A protein surface made of short strands and loops poses a mixed chemical problem. Hydrophobic side chains lie next to polar backbone groups, and a binder has to cover the former without stripping water from the latter and leaving them unpaired. The site considered here, on a DUF3168 domain-containing protein, is such a surface, and the binder facing it is a 65-residue miniprotein with two helices.

The target sequence is: MVLAVERLLEELKARFDVPVFTKVPRYEAPGLFIRVDAGEPRASTVVSEDTLMAVQVYGGDLDETITLIGRLRQYLMDECYRVNPHIVWWREEAGPHEFPDPDTDTHTRYQLTGVLTTTLDLPA

The starting binder is: MTEEEKELIEELNEGIMALAELQSKVVESAPPENKAKAKRKFLRIIEAVSKLKAAFVAWLEEKNQ

Folding the sequences together gives this model.
């Protein structure tokens, strides 16, 4: 079984040239990176599931951070479901907005949220 | 990709979700001993349709270059 977050991570790593994590690096964080914080999947049908995703960009430079989350938003809205056969739909719930991380003073954080609909795997 | 082609892809995605919802109703109404077999067949169908959509999108983008 492949989780929806794993499918999104694979796509983001392939599409963008910055590091992509599910947890903020504890030590020596990159100057610009993407973080995906996924909620628990919920069955939407017998063949699909919905997963609430918070997709965040951390950056030391504000202009780079805003530019990257804008590209991320466009990718999710227009591209992610086109090439991955397991990603059916992205439904945005909140567009890019500043969402400070109290654990860092070296990075600005922007966040967007949405629901990723993915197909389920065949059972073994 | 043209605006019309993007709208077609969105309609295909809506169709895929409608199919998935219909598949749920069929599994719900199936005899208990048949539910797992029906779900497995439906998973193969939805995967095939999604792969065909992805191939179609790739063709549309290649055609427009």
């Amino acid at each position: 079984m492949v989780l929806a977050v794993e499918r999104l991570l694979e796509e983001l790593k392939a599409r963008f040239d910055v590091p992509v994590f599910t947890k903020v690096p504890r030590y020596e964080a990159p100057g610009l990176f993407i973080r995906v914080d996924a909620g628990e999947p919920r069955a939407s049908t017998v063949v699909s599931e919905d997963t609430l995703m918070a997709v965040q960009v951390y950056g030391g430079d504000l202009d780079e951070t805003i530019t990257l989350i804008g590209r991320l938003r466009q990718y999710l809205m227009d591209e992610c479901y086109r090439v991955n056969p397991h990603i059916v739909w992205w439904r945005e719930e909140a567009g890019p907005h500043e969402f400070p991380d109290p654990d860092t003073d070296t990075h600005t954080r922007y966040q967007l949220t949405g629901v990723l609909t993915t197909t389920l795997d065949l059972p073994a | 990709m043209t605006e019309e082609e993007k709208e077609l892809i969105e309609e295909l995605n809506e169709g895929i979700m409608a199919l998935a919802e219909l598949q749920s109703k069929v599994v719900e109404s199936a005899p208990p001993e048949n539910k797992a077999k029906a779900k497995r067949k439906f998973l193969r169908i939805i995967e095939a349709v999604s792969k065909l959509k992805a191939a179609f999108v790739a063709w549309l983008e290649e055609k427009n270059q």

Nothing here has been measured in the lab, so every structure and every effect on binding is a model's prediction. Each mutant in this ranked series is made from the working design, meaning the best sequence so far, and compared with it. All substitutions are in the binder.

The first mutant, N13Y in helix 1, underperforms the starting design in silico. The original asparagine rests against the target's W89, a strand residue. Tyrosine might seem a natural partner for tryptophan, but the mutant has no reliable predicted placement on the target. A plausible reading is that the ring needs more room than this position offers, and N13 stays for now.

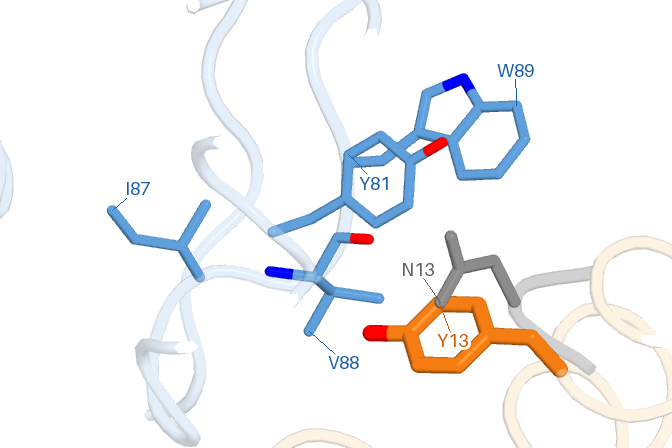
N13Y beside target residues Y81, V88 and W89, with the old side chain in gray, the new one in orange and the target's residues in blue. Here and below, any dashes link polar atoms that lie close in one sampled model; a bond that most other predictions lack is treated as absent in the text.

On helix 2, S50Q outperforms the starting design in silico. Serine simply touches P85 in a target loop. Glutamine keeps that contact, reaches the target's V88 and forms hydrogen bonds to the backbone of P85 and I87. Its extra length probably delivers an amide to polar groups that serine cannot reach. Elsewhere, binder S24 gains a contact with target T45, while binder I46 loses one with target T119. This mutant becomes the working design.

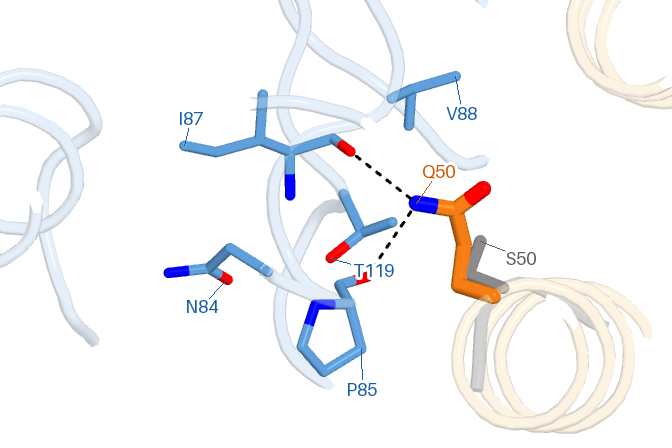
S50Q with target residues P85, I87 and V88.

At the same position, Q50D underperforms the working design in silico by a wide margin. Where glutamine bonds to the target backbone at P85 and I87, aspartate leaves the model unable to settle on a complex. It is shorter, carries a negative charge and cannot donate a hydrogen bond through its side chain, any of which could make it a poor partner for backbone carbonyls. Q50 is retained.

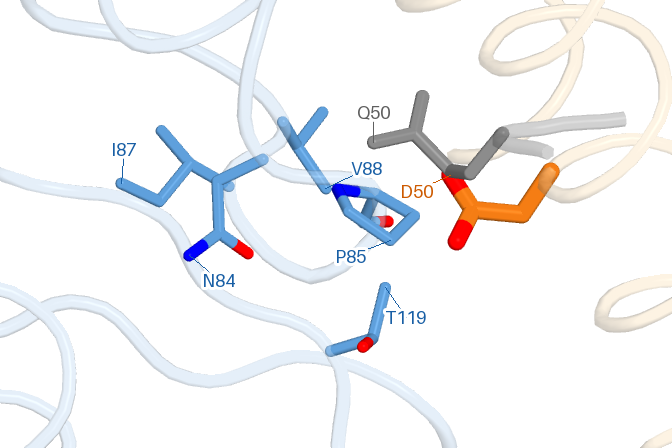
Q50D near the target's P85, I87 and V88.

I9V, early in helix 1, performs about as well as the working design in silico. Isoleucine and valine both lie against the target's R82, so the extra carbon of isoleucine seems to matter little. The mutant also gains a salt bridge between binder E10 and target R82 and loses the contact between binder M17 and target T117. With no net advantage to the change, I9 remains.

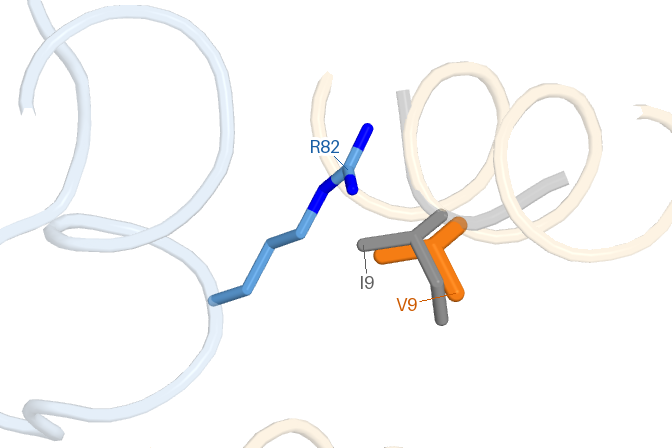
I9V next to target residue R82.

With M17Q, in the middle of helix 1, the binder heavily underperforms in silico. Methionine lies across V88 and T117 on the target's strands, whereas the glutamine mutant cannot be placed with confidence. The two side chains have similar reach, which points to polarity as the likely problem: an amide is costly to remove from water unless it finds hydrogen-bond partners. The working design keeps M17.

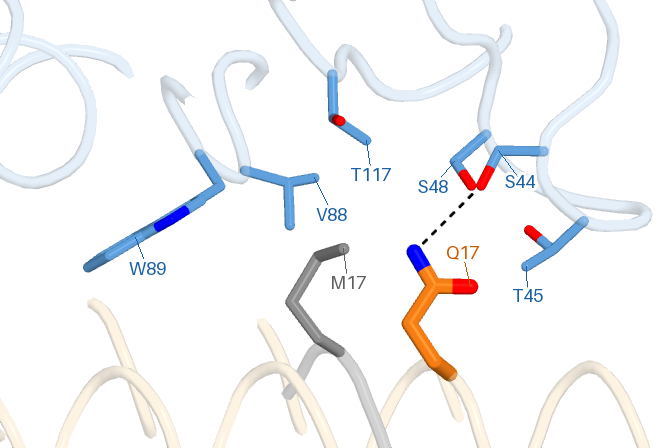
M17Q among target residues T45, V88, W89 and T117.

Back at position 13, N13A strongly outperforms the working design in silico. In that design, asparagine touches the target's Y81 and W89 and hydrogen-bonds to the backbone of V88. Alanine gives up the bond but keeps both aromatic neighbors. New contacts also appear along both helices, with binder E14 meeting target W89, binder L43 meeting target P123, and binder I46 returning to target T119.

The smaller side chain may let the whole binder sit more snugly, and alanine also favors a helix more than asparagine does. A hydrogen bond, it seems, is not always worth the residue that makes it. A13 joins Q50 in the working design.

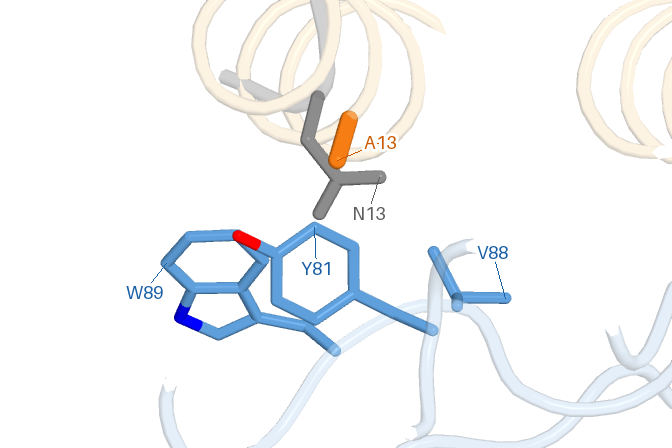
N13A with the target's Y81, V88 and W89.

The next substitution, A13I, underperforms in silico, and the drop is large. Alanine fits against target Y81 and W89, but isoleucine yields no dependable bound structure. Isoleucine branches right beside the backbone, so it probably puts bulk where the helix comes close to the target. Together with the tyrosine result, this suggests that space matters more here than added hydrophobic surface. A13 stays.

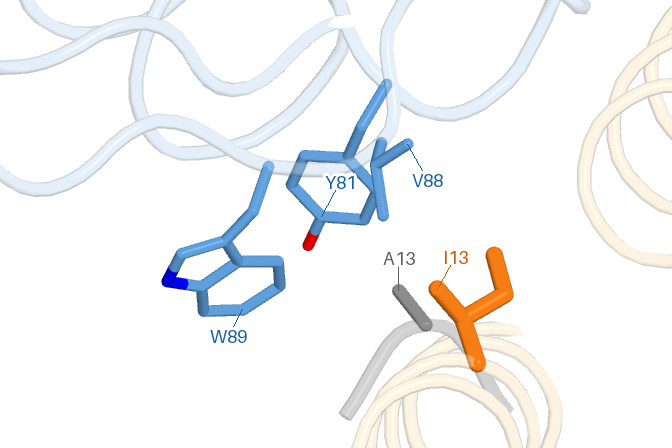
A13I beside target residues Y81, V88 and W89.

A double mutant combines M17T in helix 1 with K53M in helix 2, and it greatly underperforms the working design in silico. Before the change, M17 touches the target's V88, W89 and T117, and K53 hydrogen-bonds to the backbone of target Y81. Afterward, the binder's position is too uncertain to read contacts from. Threonine is shorter and more polar than methionine, while methionine lacks the amino group of lysine. Either substitution could be responsible, or both, and neither is kept.

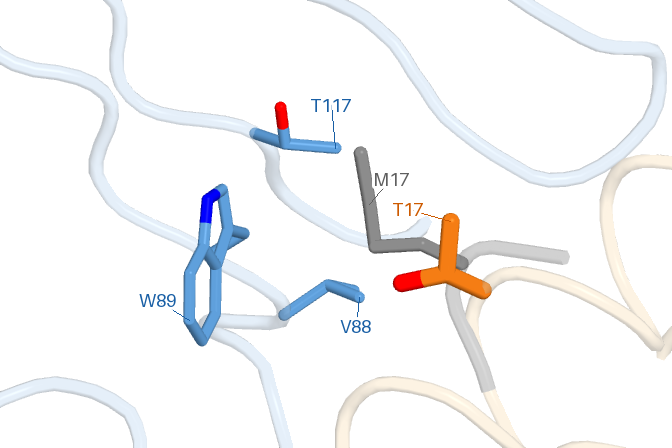
M17T with target residues V88, W89 and T117.

E14F, in helix 1, underperforms sharply in silico. Glutamate touches the target's W89, and phenylalanine extends that contact to V88 and T117, which looks attractive in isolation. However, the whole binder shifts. Its A13 leaves target Y81 and W89, and its I9 moves from target R82 to W89. Binder K6 gains a salt bridge with target D78 and binder M17 reaches target V47, apparently without making up the difference. The ring seems to win local packing at the expense of a better overall fit, so E14 is retained.

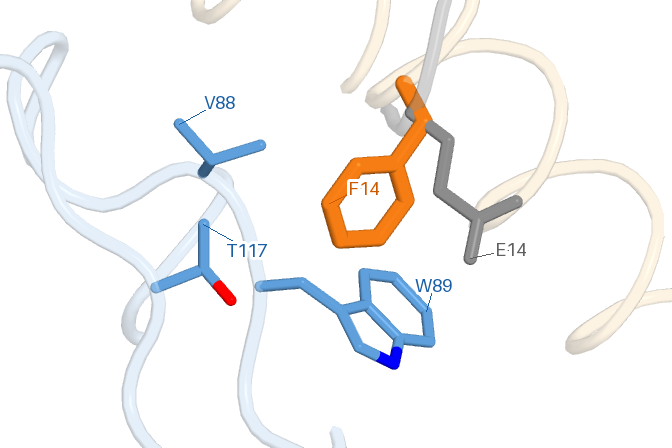
E14F against the target's V88, W89 and T117.

Changing two neighbors in helix 2, F42I and L43W, gives a mutant that underperforms by a large margin in silico. F42 only grazes the target's V47, and isoleucine makes fuller contact with it. L43 sits among target V47, L120, L122 and P123. Tryptophan trades P123 for D121 and adds a hydrogen bond to the L120 backbone.

These local contacts do not explain the result, though there are possible costs farther away. While binder V57 gains target V83, the binder's I9 and I46 lose target R82 and T119 respectively, and binder K6 comes close to the like charge of R82. The two substitutions cannot be judged separately, and both are dropped.

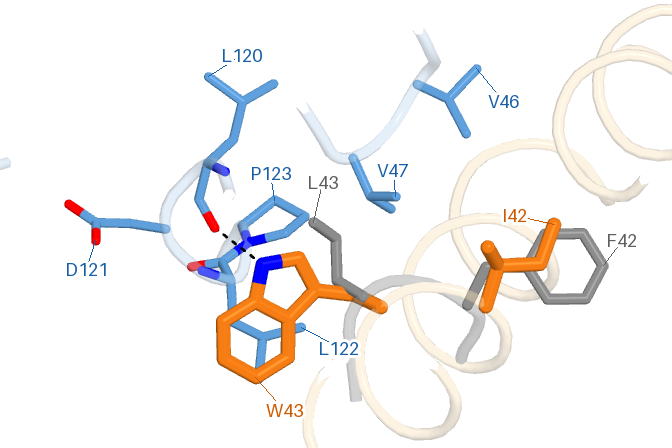
F42I and L43W with target residues V47, L120, D121, L122 and P123.

E10H, in helix 1, comes out roughly level with the working design in silico. Histidine leans on the target's W89 just as glutamate does, and the other contacts are unchanged. That suggests the contact does not depend on a negative charge. E10 is left in place.

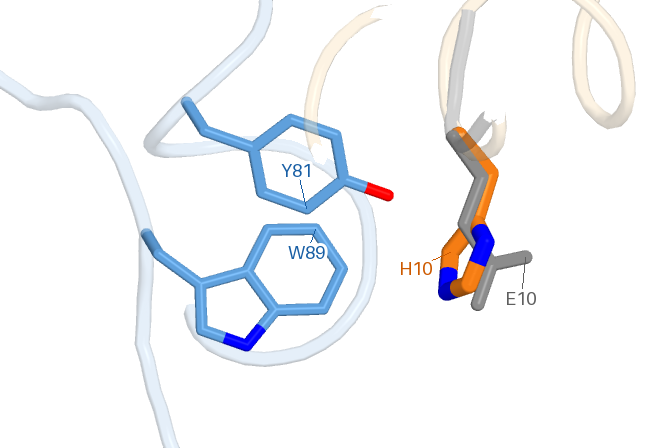
E10H near target residues Y81 and W89.

Together, E47Y and A54Y in helix 2 underperform the working design in silico. E47 hardly reaches the target's L122, whereas tyrosine there contacts T119, L120 and L122 and hydrogen-bonds to the L120 backbone. At position 54, tyrosine keeps alanine's contact with target V83 and adds P85. Meanwhile, binder L43 loses target L122 and P123. The new bulk may displace packing that was already useful, although the blame cannot be assigned to one tyrosine. Neither is carried forward.

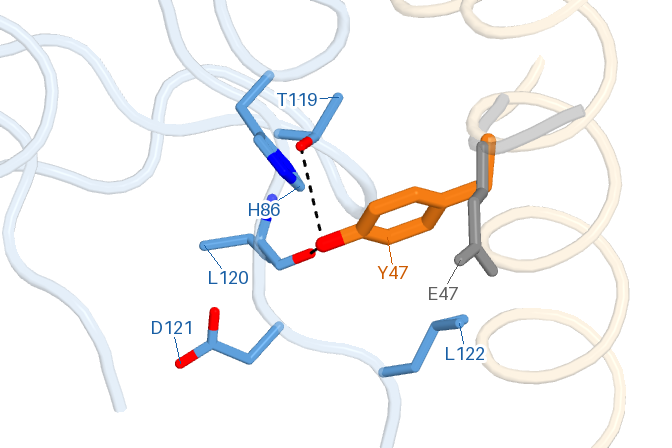
E47Y beside the target's T119, L120 and L122.

Another pair in helix 2, I46F and E47L, outperforms the working design in silico. Phenylalanine keeps isoleucine's contacts with target V47 and T119 and also reaches V88. Leucine replaces glutamate's glancing contact with packing against target T119 and L122. Nearby, binder L43 exchanges target P123 for D121, and binder K51 gains target P85. The pair probably covers this largely nonpolar patch more completely, though the contribution of each is unknown. Both enter the working design alongside A13 and Q50.

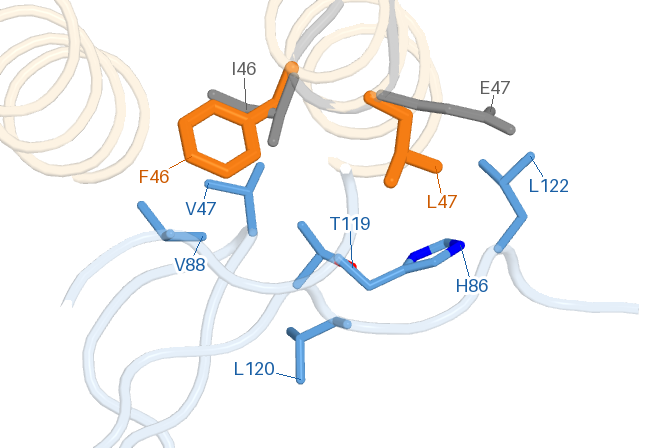
I46F and E47L with target residues V47, V88, T119 and L122.

On this background, A13Q in helix 1 underperforms in silico. Glutamine touches target Y81 and W89 as alanine does, and it hydrogen-bonds to the V88 backbone as asparagine did earlier. Its neighbors lose out, however: binder E10 and E14 no longer touch target W89, and binder M17 loses target V88. The longer side chain plausibly props the helix away from the strand, in keeping with the other residues tried here. Alanine is kept.

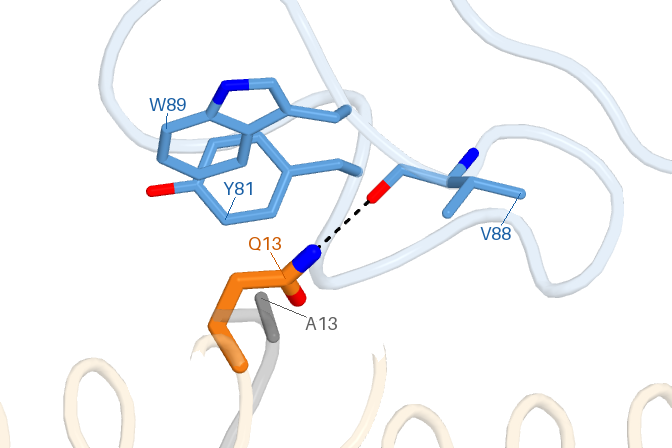
A13Q next to the target's Y81, V88 and W89.

Farther along helix 1, A20H underperforms severely in silico. Alanine sits against T45 on a target strand, and with histidine the model finds no convincing arrangement of the two proteins. This is probably another close approach, with room for a methyl group but not for an imidazole ring. A20 remains.

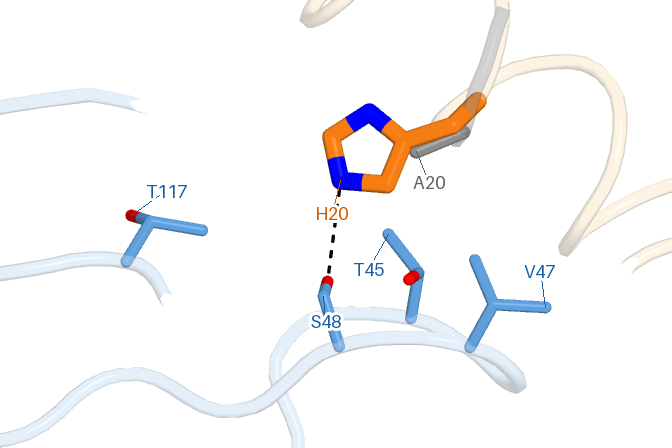
A20H among target residues T45, V47, S48 and T117.

One helical turn onward, S24L underperforms the working design in silico. Serine touches the target's T45 and V46 and hydrogen-bonds to the V46 backbone. Leucine has no hydroxyl for that bond and retains only the T45 contact. Binder E14 also loses target W89, and binder A54 loses target V83. Both the missing bond and the extra bulk may contribute, and S24 stays.

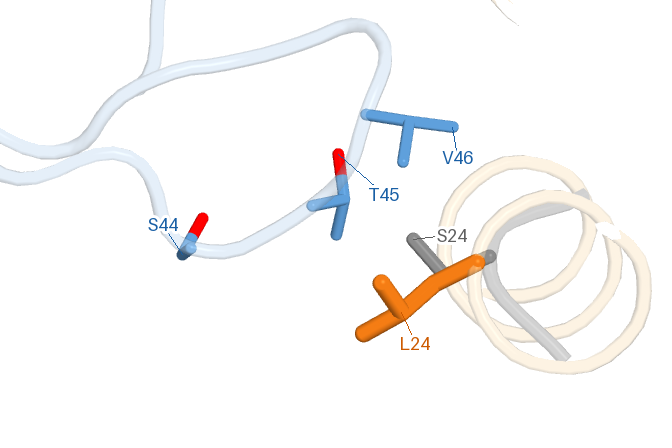
S24L with the target's S44, T45 and V46.

The best design of the series carries N13A, I46F, E47L and S50Q. It far outperforms the starting binder in silico, and its interface is predicted with confidence.

Its sequence is: MTEEEKELIEELAEGIMALAELQSKVVESAPPENKAKAKRKFLRIFLAVQKLKAAFVAWLEEKNQ

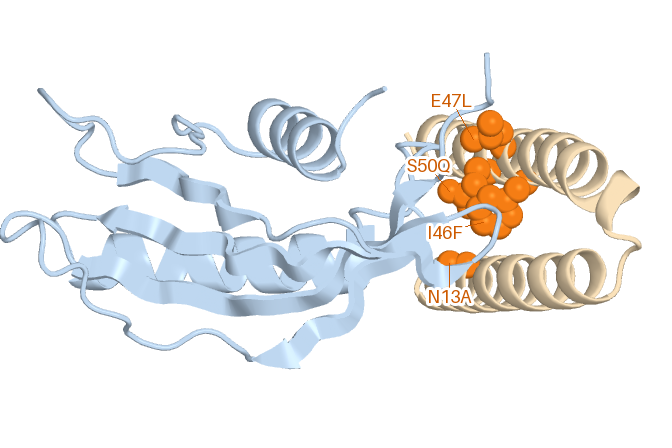
The whole final complex, with the target in pale blue, the binder in pale orange and the side chains that differ from the start as orange spheres.

For this target, the predictions favor a first helix that can lie close to the strands. That means alanine at binder position 13, facing target Y81 and W89, and alanine at 20, facing target T45. Between them, position 17 suits a flexible, nonpolar methionine spread over target V88, W89 and T117. At 24, a small serine supplies a hydrogen bond to the target's V46 backbone. Positions 9 and 10 look more forgiving, at least toward valine and histidine respectively.

On the second helix, the predictions favor glutamine at 50, whose neutral amide reaches the target backbone at P85 and I87. They also favor phenylalanine and leucine together at 46 and 47, which join L43 in covering the patch around target V47, T119 and L122. Binder K53 bonds to the target's Y81 backbone, though its importance is not tested alone.

The changes to avoid, by the same predictions, are bulk at 13 or 20, a polar replacement at 17, leucine at 24 and a short acid at 50. Large rings elsewhere call for caution, as phenylalanine at 14 shows, because a side chain can gain contacts of its own while the design as a whole loses ground.